# A minibinder against endoribonuclease YbeY

A tryptophan sits in an acidic loop of the target, endoribonuclease YbeY from Bacillota. Beside this loop, the binding site continues across several strands to a helix bearing a phenylalanine.

Target sequence: MELSVDIQVEIPLTEEERSVLRWVHASLEEAASAEGLPPAEVSVTIVDDEGIRRLNRDFRQVDRPTDVLSFPQWEPGEPMEGAGDGPVPLGDIVISFPRAREQADAYGHSLEREIGFLAVHGFLHLLGYDHETEEEERRMFARQEEILGRVGLRR

Starting binder: QREEEARRALEYLRRRFPLEDLDAGSWFELAKEYARERVPAGMTRLEARIELRAAIRAFRRAYRGPKEDGEASEEEFLRRLVSFLRRVLEQR

In silico complex, binder last:
């Protein structure tokens, strides 16, 4: 299984903070493997609260910050295809790093755990998972915990 | 305005052609060119890419239905869309 993860950082981060982002890559590789995907690619962009609020406003009509946004390439249930032999593009995941830090502190998690959680959460949304019902929510969270456990980012 | 022209073209395609008839990679590359060439002041590359994905999804959603006999060649229609989008890009 092969997942290409392109991570772009649009805010200043310390060297230590940048090192946390390796867990985005590790978590998404495991998520792609767990979901049995063909060769694929995903784009992840690290922003601040203002950057993600702007996206939330402009593309979701919700004018407030959030922790993660996903912008899928495919509709739910749509067959996914790459260009010729190329990897299947899955979409964009956008994460607010300051929000992730605040949530890690609030929940008593490591920052690595929180950033991995948000990345996987966004990734499953790109694949069509949802949590509009209680059953969907439970299934999605169980999947997230399984994936994070496999990379060593347990609760 | 140029954004409205592109949106109207996508709505037209939405009604006439299934999205699966065009190689998704080709559309993605064209739309990335669209985003690079037509980024308004204050828009980031990420925002342009997100707009592009939304346009492609709308295009594919619009043309998911079965095609009717006797319609203009899908290849020609898609070629026209490409030409249209390039003209919009050239009118910065």
């Amino acid at each position: 299984m092969e997942l290409s993860v392109d991570i772009q950082v649009e805010i200043p981060l310390t060297e230590e903070e940048r090192s946390v982002l390796r867990w985005v890559h590790a978590s998404l590789e495991e998520a792609a493997s767990a979901e049995g995907l063909p060769p694929a690619e995903v784009s992840v962009t690290i922003v601040d609260d203002e950057g993600i609020r702007r996206l939330n406003r402009d593309f979701r009509q919700v004018d407030r910050p959030t922790d993660v946004l996903s912008f899928p390439q495919w509709e739910p249930g749509e067959p996914m295809e790459g260009a010729g032999d190329g990897p299947v593009p899955l979409g964009d995941i956008v994460i607010s790093f300051p929000r992730a830090r605040e949530q890690a502190d609030a929940y008593g998690h490591s920052l690595e755990r929180e950033i991995g959680f948000l990345a996987v959460h966004g990734f499953l949304h790109l694949l069509g998972y949802d949590h509009e019902t209680e059953e969907e929510e439970r299934r999605m969270f169980a999947r997230q915990e399984e994936i994070l456990g496999r990379v060593g980012l347990r609760r | 305005q140029r954004e409205e022209e592109a949106r109207r073209a996508l709505e037209y395609l939405r009604r006439r052609f299934p999205l699966e008839d065009l190689d998704a990679g080709s559309w993605f590359e064209l739309a990335k060119e669209y985003a690079r060439e037509r980024v308004p002041a204050g828009m980031t590359r990420l925002e342009a890419r997100i707009e592009l994905r939304a346009a492609i999804r709308a295009f594919r959603r619009a043309y998911r239905g079965p095609k009717e006999d006797g319609e203009a060649s899908e290849e020609e229609f898609l070629r026209r869309l490409v030409s249209f989008l390039r003209r919009v890009l050239e009118q910065r």

All structures here are computed, and so is every verdict on whether binding rises, falls or holds; nothing is measured.

The binder engages mainly through helix 3. Its L46, I50 and E51 pack against the target's strands and F59, while its arginines reach target D92 and the loop around the tryptophan, W74. Each mutant is built on and compared with the baseline, the best design so far.

## 1. L46E/E47Q/R53I/R60L

If L46E/E47Q/R53I/R60L is engineered into this binder, the target is predicted to find it a far looser partner. No reliable pose emerges. In the baseline, binder L46 rests on target T45 and V94, while E47, R53 and R60 form salt bridges with target R54, D92 and E78, respectively. Putting a charge on a nonpolar contact while removing these bridges is plausibly costly, but no one substitution can be blamed.

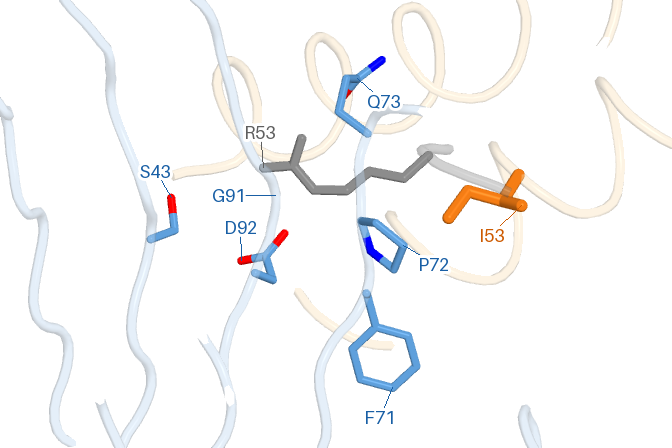
R53I overlaid on the baseline pose near target Q73, G91 and D92, with the old side chain gray, the new one orange and target residues blue. Only one of the repeated predictions is pictured each time, with dashes for its possible hydrogen bonds; the text counts only contacts that most of the models share.

## 2. A54Q

The A54Q variant's predicted binding parallels the baseline. The helix 3 alanine makes no steady contact, whereas glutamine reaches target F59. There is room for a longer side chain, but no evident benefit, so alanine stays.

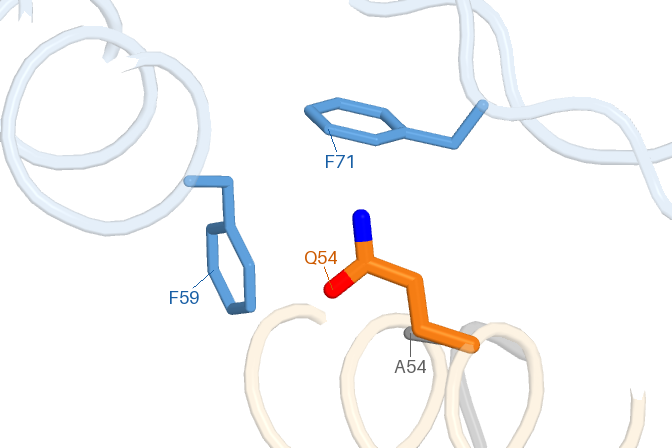
A54Q beside target F59 and F71.

## 3. R8E

R8E has a neutral influence on modelled binding. This helix 1 position has no steady target contact with either charge, and the substitution is not kept.

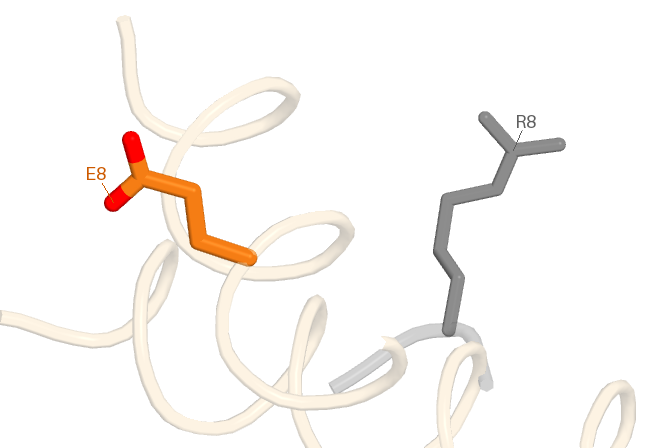
R8E, with no target residue close enough to draw.

## 4. E47L/R49E/E51K

Predicted affinity class for E47L/R49E/E51K: compromised. The mutant cannot be placed with confidence. R49E puts an acid where arginine paired with target D92, which suggests repulsion. E47L also removes the partner of target R54, and E51K reverses the charge resting on target F59, so the cause remains unresolved.

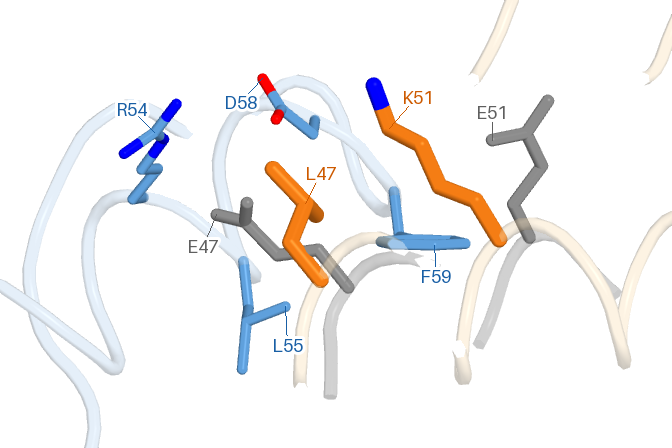
E47L and E51K near target R54, L55, D58 and F59.

## 5. S26I/R49Q/I50Y/R53Y

With S26I/R49Q/I50Y/R53Y, the binder is expected to be a looser partner. Its pose is uncertain. Binder S26 only grazed target A83, but R49 and R53 both paired with target D92, and their replacements are uncharged. Tyrosine may also be too bulky where I50 fitted against target F59 and F71.

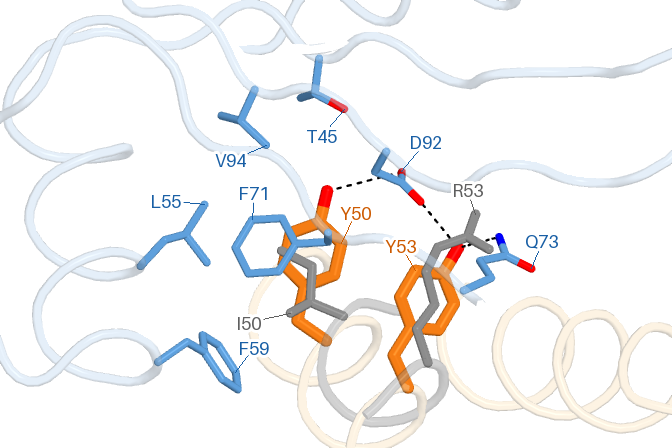
I50Y and R53Y near target F59, F71, Q73 and D92.

## 6. D23H/A24S/R60L/R64Y

The D23H/A24S/R60L/R64Y variant underperforms the baseline in predicted binding. No dependable placement is found. All four positions faced the target's loop: D23 brushed G82 to G84, A24 and R60 lay against W74, and R60 and R64 paired with E78. Losing both charges near that glutamate is one possible explanation.

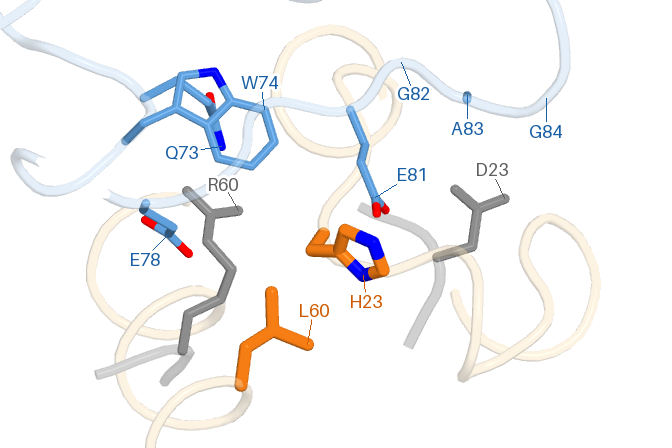
D23H and R60L overlaid on the baseline pose near target W74, E78 and G82 to G84.

## 7. R49G/I50V/R64F

R49G/I50V/R64F strongly disfavors modelled binding. The complex has no well-defined arrangement. The arginines that paired with target D92 and E78 are gone, and valine offers target F59 and F71 less surface than isoleucine. Glycine may also weaken helix 3.

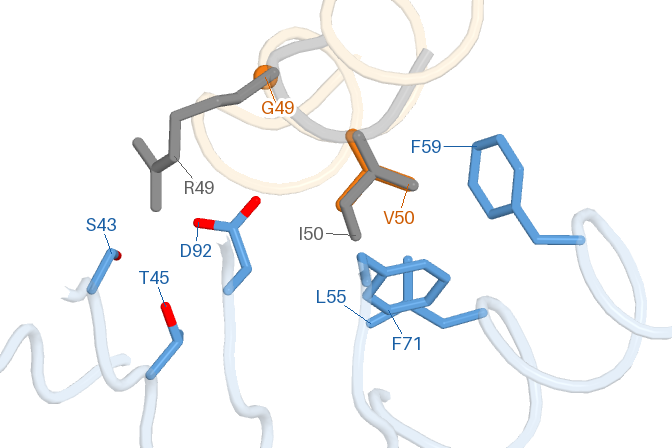
I50V and R49G near target F59, F71 and D92.

## 8. D23P/E47S/R64Q

Predicted affinity class for D23P/E47S/R64Q: unaltered. Binder S47 rests on target F59, giving up the salt bridge to target R54 but also the like-charge approach to D58. Binder Q64 only skims target E78, P23 makes no steady contact, and A24 leaves target W74. The lost bridges appear dispensable in this combination, and the baseline stands.

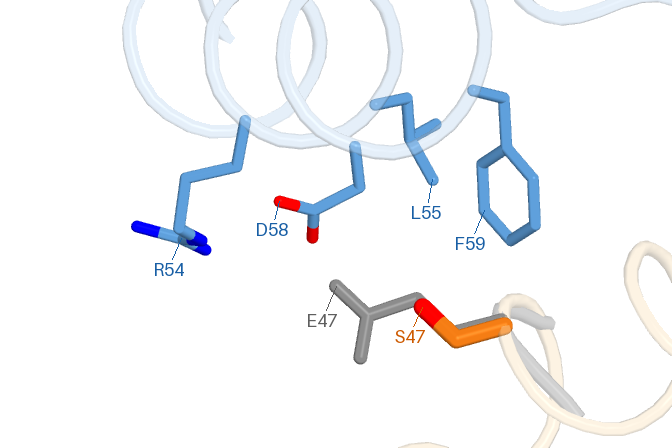
E47S near target R54, L55, D58 and F59.

## 9. R60L

If R60L alone is introduced, the target is predicted to find the binder an essentially unchanged partner. Leucine loses the arginine's packing on target W74, its salt bridge to E78 and its hydrogen bond to the Q73 backbone. Binder R57 takes up that backbone bond and packs on target E75, perhaps compensating, while binder R49 loses its packing on target D92. R60L is not kept, and by itself it does not account for mutants 1 and 6.

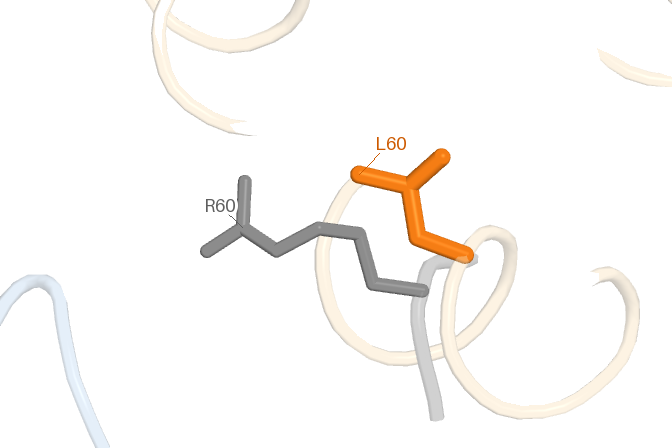
R60L, with no target residue close enough to draw.

## 10. E5P/G25D/A58L/R86Q

The E5P/G25D/A58L/R86Q variant outperforms the baseline in predicted binding. None of the new residues steadily touches the target. The pose shifts, and the binder loses its contacts from A24 to target W74, from R60 to the target Q73 backbone, and from R61 to target E75. The contacts do not explain the gain, which might arise within the binder's fold. This mutant becomes the baseline.

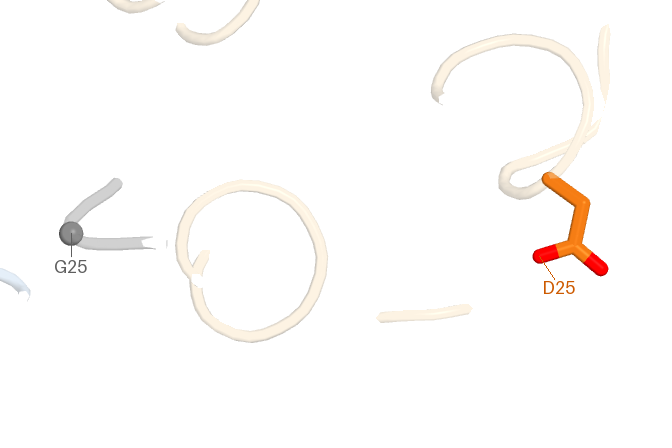
G25D, with no target residue close enough to draw.

## 11. V82I/S83E/F84G

V82I/S83E/F84G, in helix 4, favors modelled binding. Binder V82 packed on target A83, whereas the larger isoleucine lightly touches target W74, E81 and A83. Binder E83 also grazes target A83, and position 84 stays out of contact. Broader coverage of the loop may help, though these contacts are faint and no substitution is isolated. All three are carried forward.

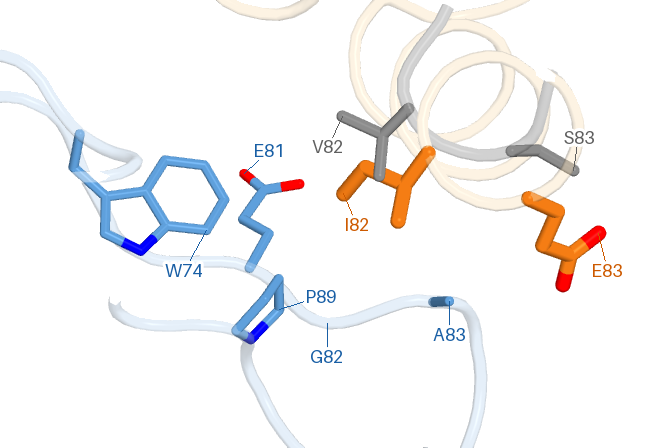
V82I and S83E near target W74, E81 and A83.

## 12. Q91E

Predicted affinity class for Q91E: unaltered. Neither side chain makes steady target contact from this end of helix 4, and glutamine stays.

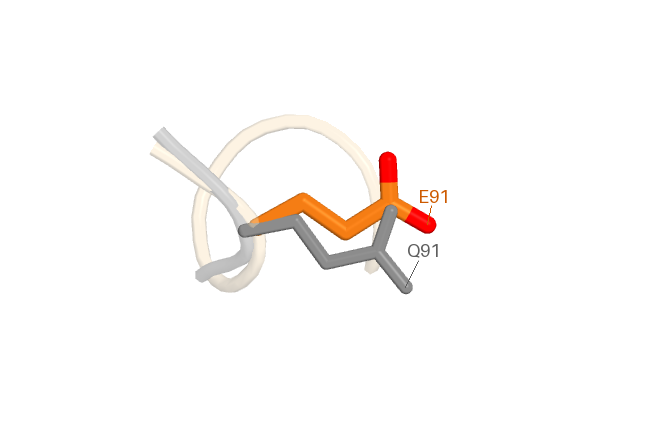
Q91E, with no target residue close enough to draw.

## 13. R8E

If R8E is engineered into the current baseline, the target is predicted to find it a tighter partner. Position 8 still makes no steady contact, but binder R61 regains its salt bridge with target E75. Since the same substitution is neutral in mutant 3, the effect seems indirect and dependent on background. R8E joins the baseline.

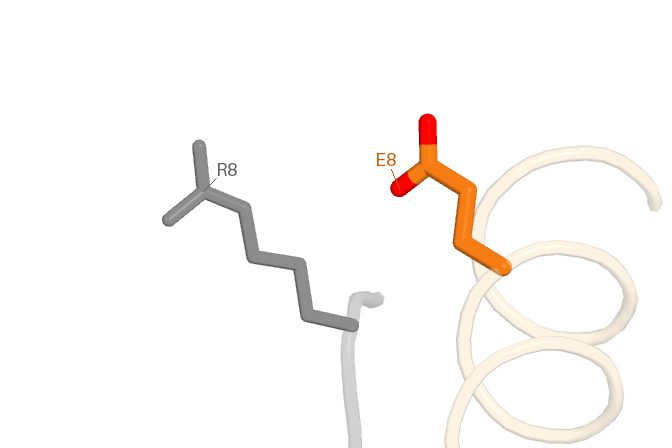
R8E in the current background, with no target residue close enough to draw.

## 14. R60Q

The R60Q variant's predicted binding underperforms the baseline. Here binder R60 packed on target W74 and E78, paired with E78 and hydrogen-bonded to the P79 backbone. Glutamine manages only a hydrogen bond to E78. Binder R57 gains bonds to target E78 and the Q73 backbone, but binder R53 loses backbone-mediated bonds with target Q73 and G91, and R49 no longer packs on target D92. Given the neutral R60L in mutant 9, the arginine's value may depend on the shifted pose or on the replacement. R60 stays.

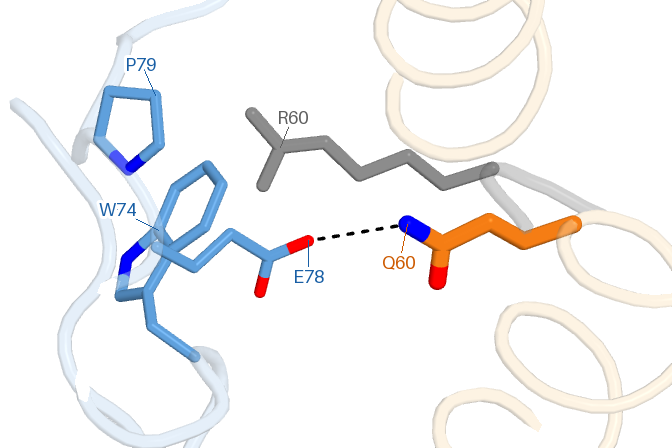
R60Q near target W74, E78 and P79.

## 15. E3P/E51Q/E90D

E3P/E51Q/E90D strongly disfavors modelled binding. Binder Q51 rests on target F59 as the glutamate did, and positions 3 and 90 remain out of contact. Elsewhere, the binder's R53 backbone loses its bond to target Q73, and binder L78 and I82 lose their packing on target E81 and A83. Contacts at the substituted positions do not explain so large a drop.

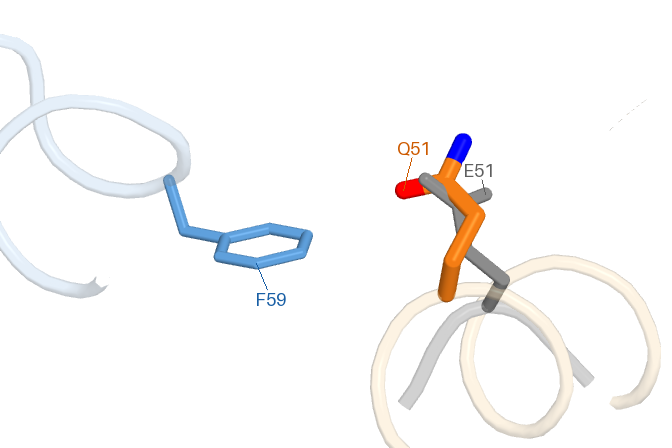
E51Q beside target F59.

## 16. L46S/I50L/R53K/L78D

Predicted affinity class for L46S/I50L/R53K/L78D: severely compromised. No trustworthy pose results. Serine cannot match L46's coverage of target T45, L55, D92 and V94, and leucine reshapes the contact with target F59 and F71. Lysine keeps R53's charge but has less capacity for hydrogen bonds to target Q73 and G91. L78D places an acid where leucine lay against target W74 and E81. Any of these could contribute.

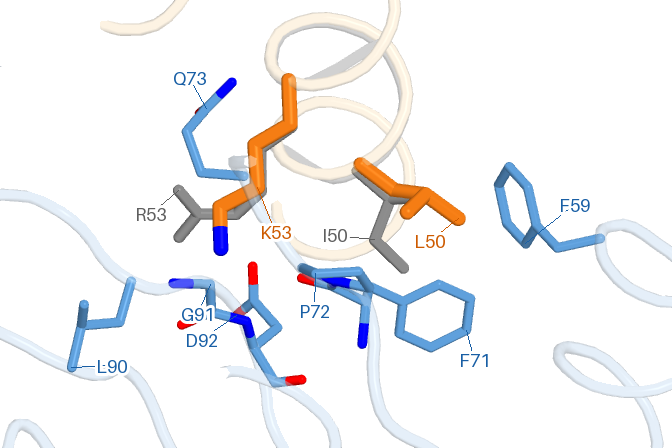
R53K and I50L overlaid on the baseline pose near target F59, F71, Q73 and D92.

## 17. E47A/R53L/R79F/E83I

With E47A/R53L/R79F/E83I, the binder is expected to be a far looser partner. Binder L53 packs on target F71 and G91 but gives up arginine's hydrogen bonds and its salt bridge to D92. Binder L46 and R49 also stop packing on D92. Binder A47 only grazes target L55 and F59, and F79 settles on target A83 as position 83 leaves it. New contacts from binder R49 to target S43 and from I50 to target L55 apparently fail to compensate. R53L is a likely contributor, though it is never tested alone.

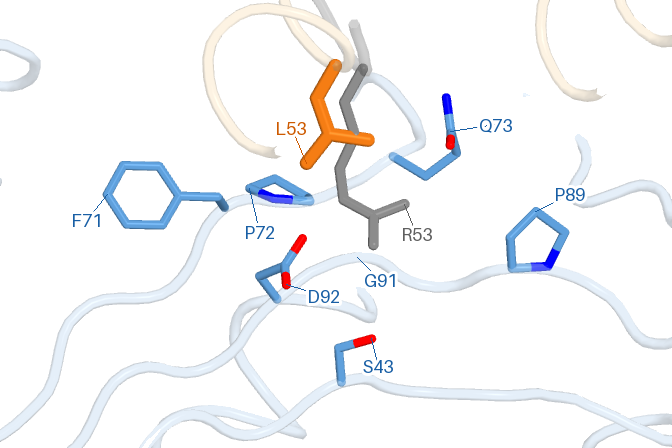
R53L near target F71, Q73, G91 and D92.

## What the target wants

The best design is mutant 13, carrying E5P/R8E/G25D/A58L/V82I/S83E/F84G/R86Q. Its interface is modelled with confidence, and its predicted binding is far better than that of the starting binder.

Final binder: QREEPAREALEYLRRRFPLEDLDADSWFELAKEYARERVPAGMTRLEARIELRAAIRLFRRAYRGPKEDGEASEEEFLRRLIEGLQRVLEQR

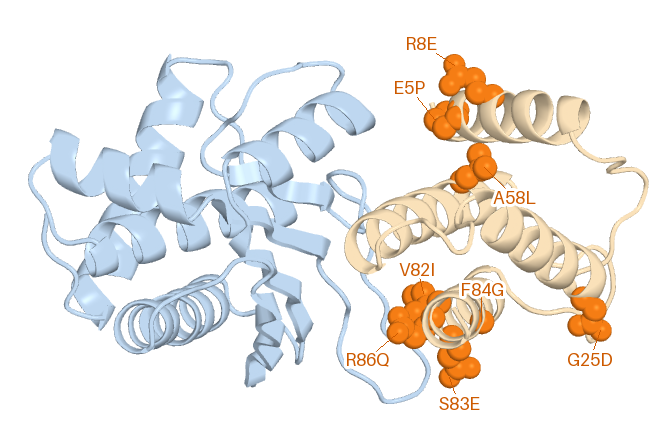
The final complex, with the target pale blue, the binder pale orange and side chains that differ from the start as orange spheres.

The predictions favor preserving the contact face of helix 3, with the gains coming from substitutions outside it. At one end, they favor nonpolar side chains: binder L46 against target T45, L55 and V94, and binder I50 against target F59 and F71. Further along, they favor arginines facing acids: binder R49 and R53 at target D92, R57 and R61 at target E75, and, in the final pose, R60 at target E78 and W74. On helix 4, aliphatic L78 and I82 cover the target's loop at W74, E81 and A83.

Binder positions 47, 54 and 64 tolerate some change on the starting background. The predictions argue against polar residues at binder positions 46 and 78, reshaping I50, or replacing R49 or R53. Every mutant with such a change fares worse, although each carries other substitutions too, so these cautions are inferences.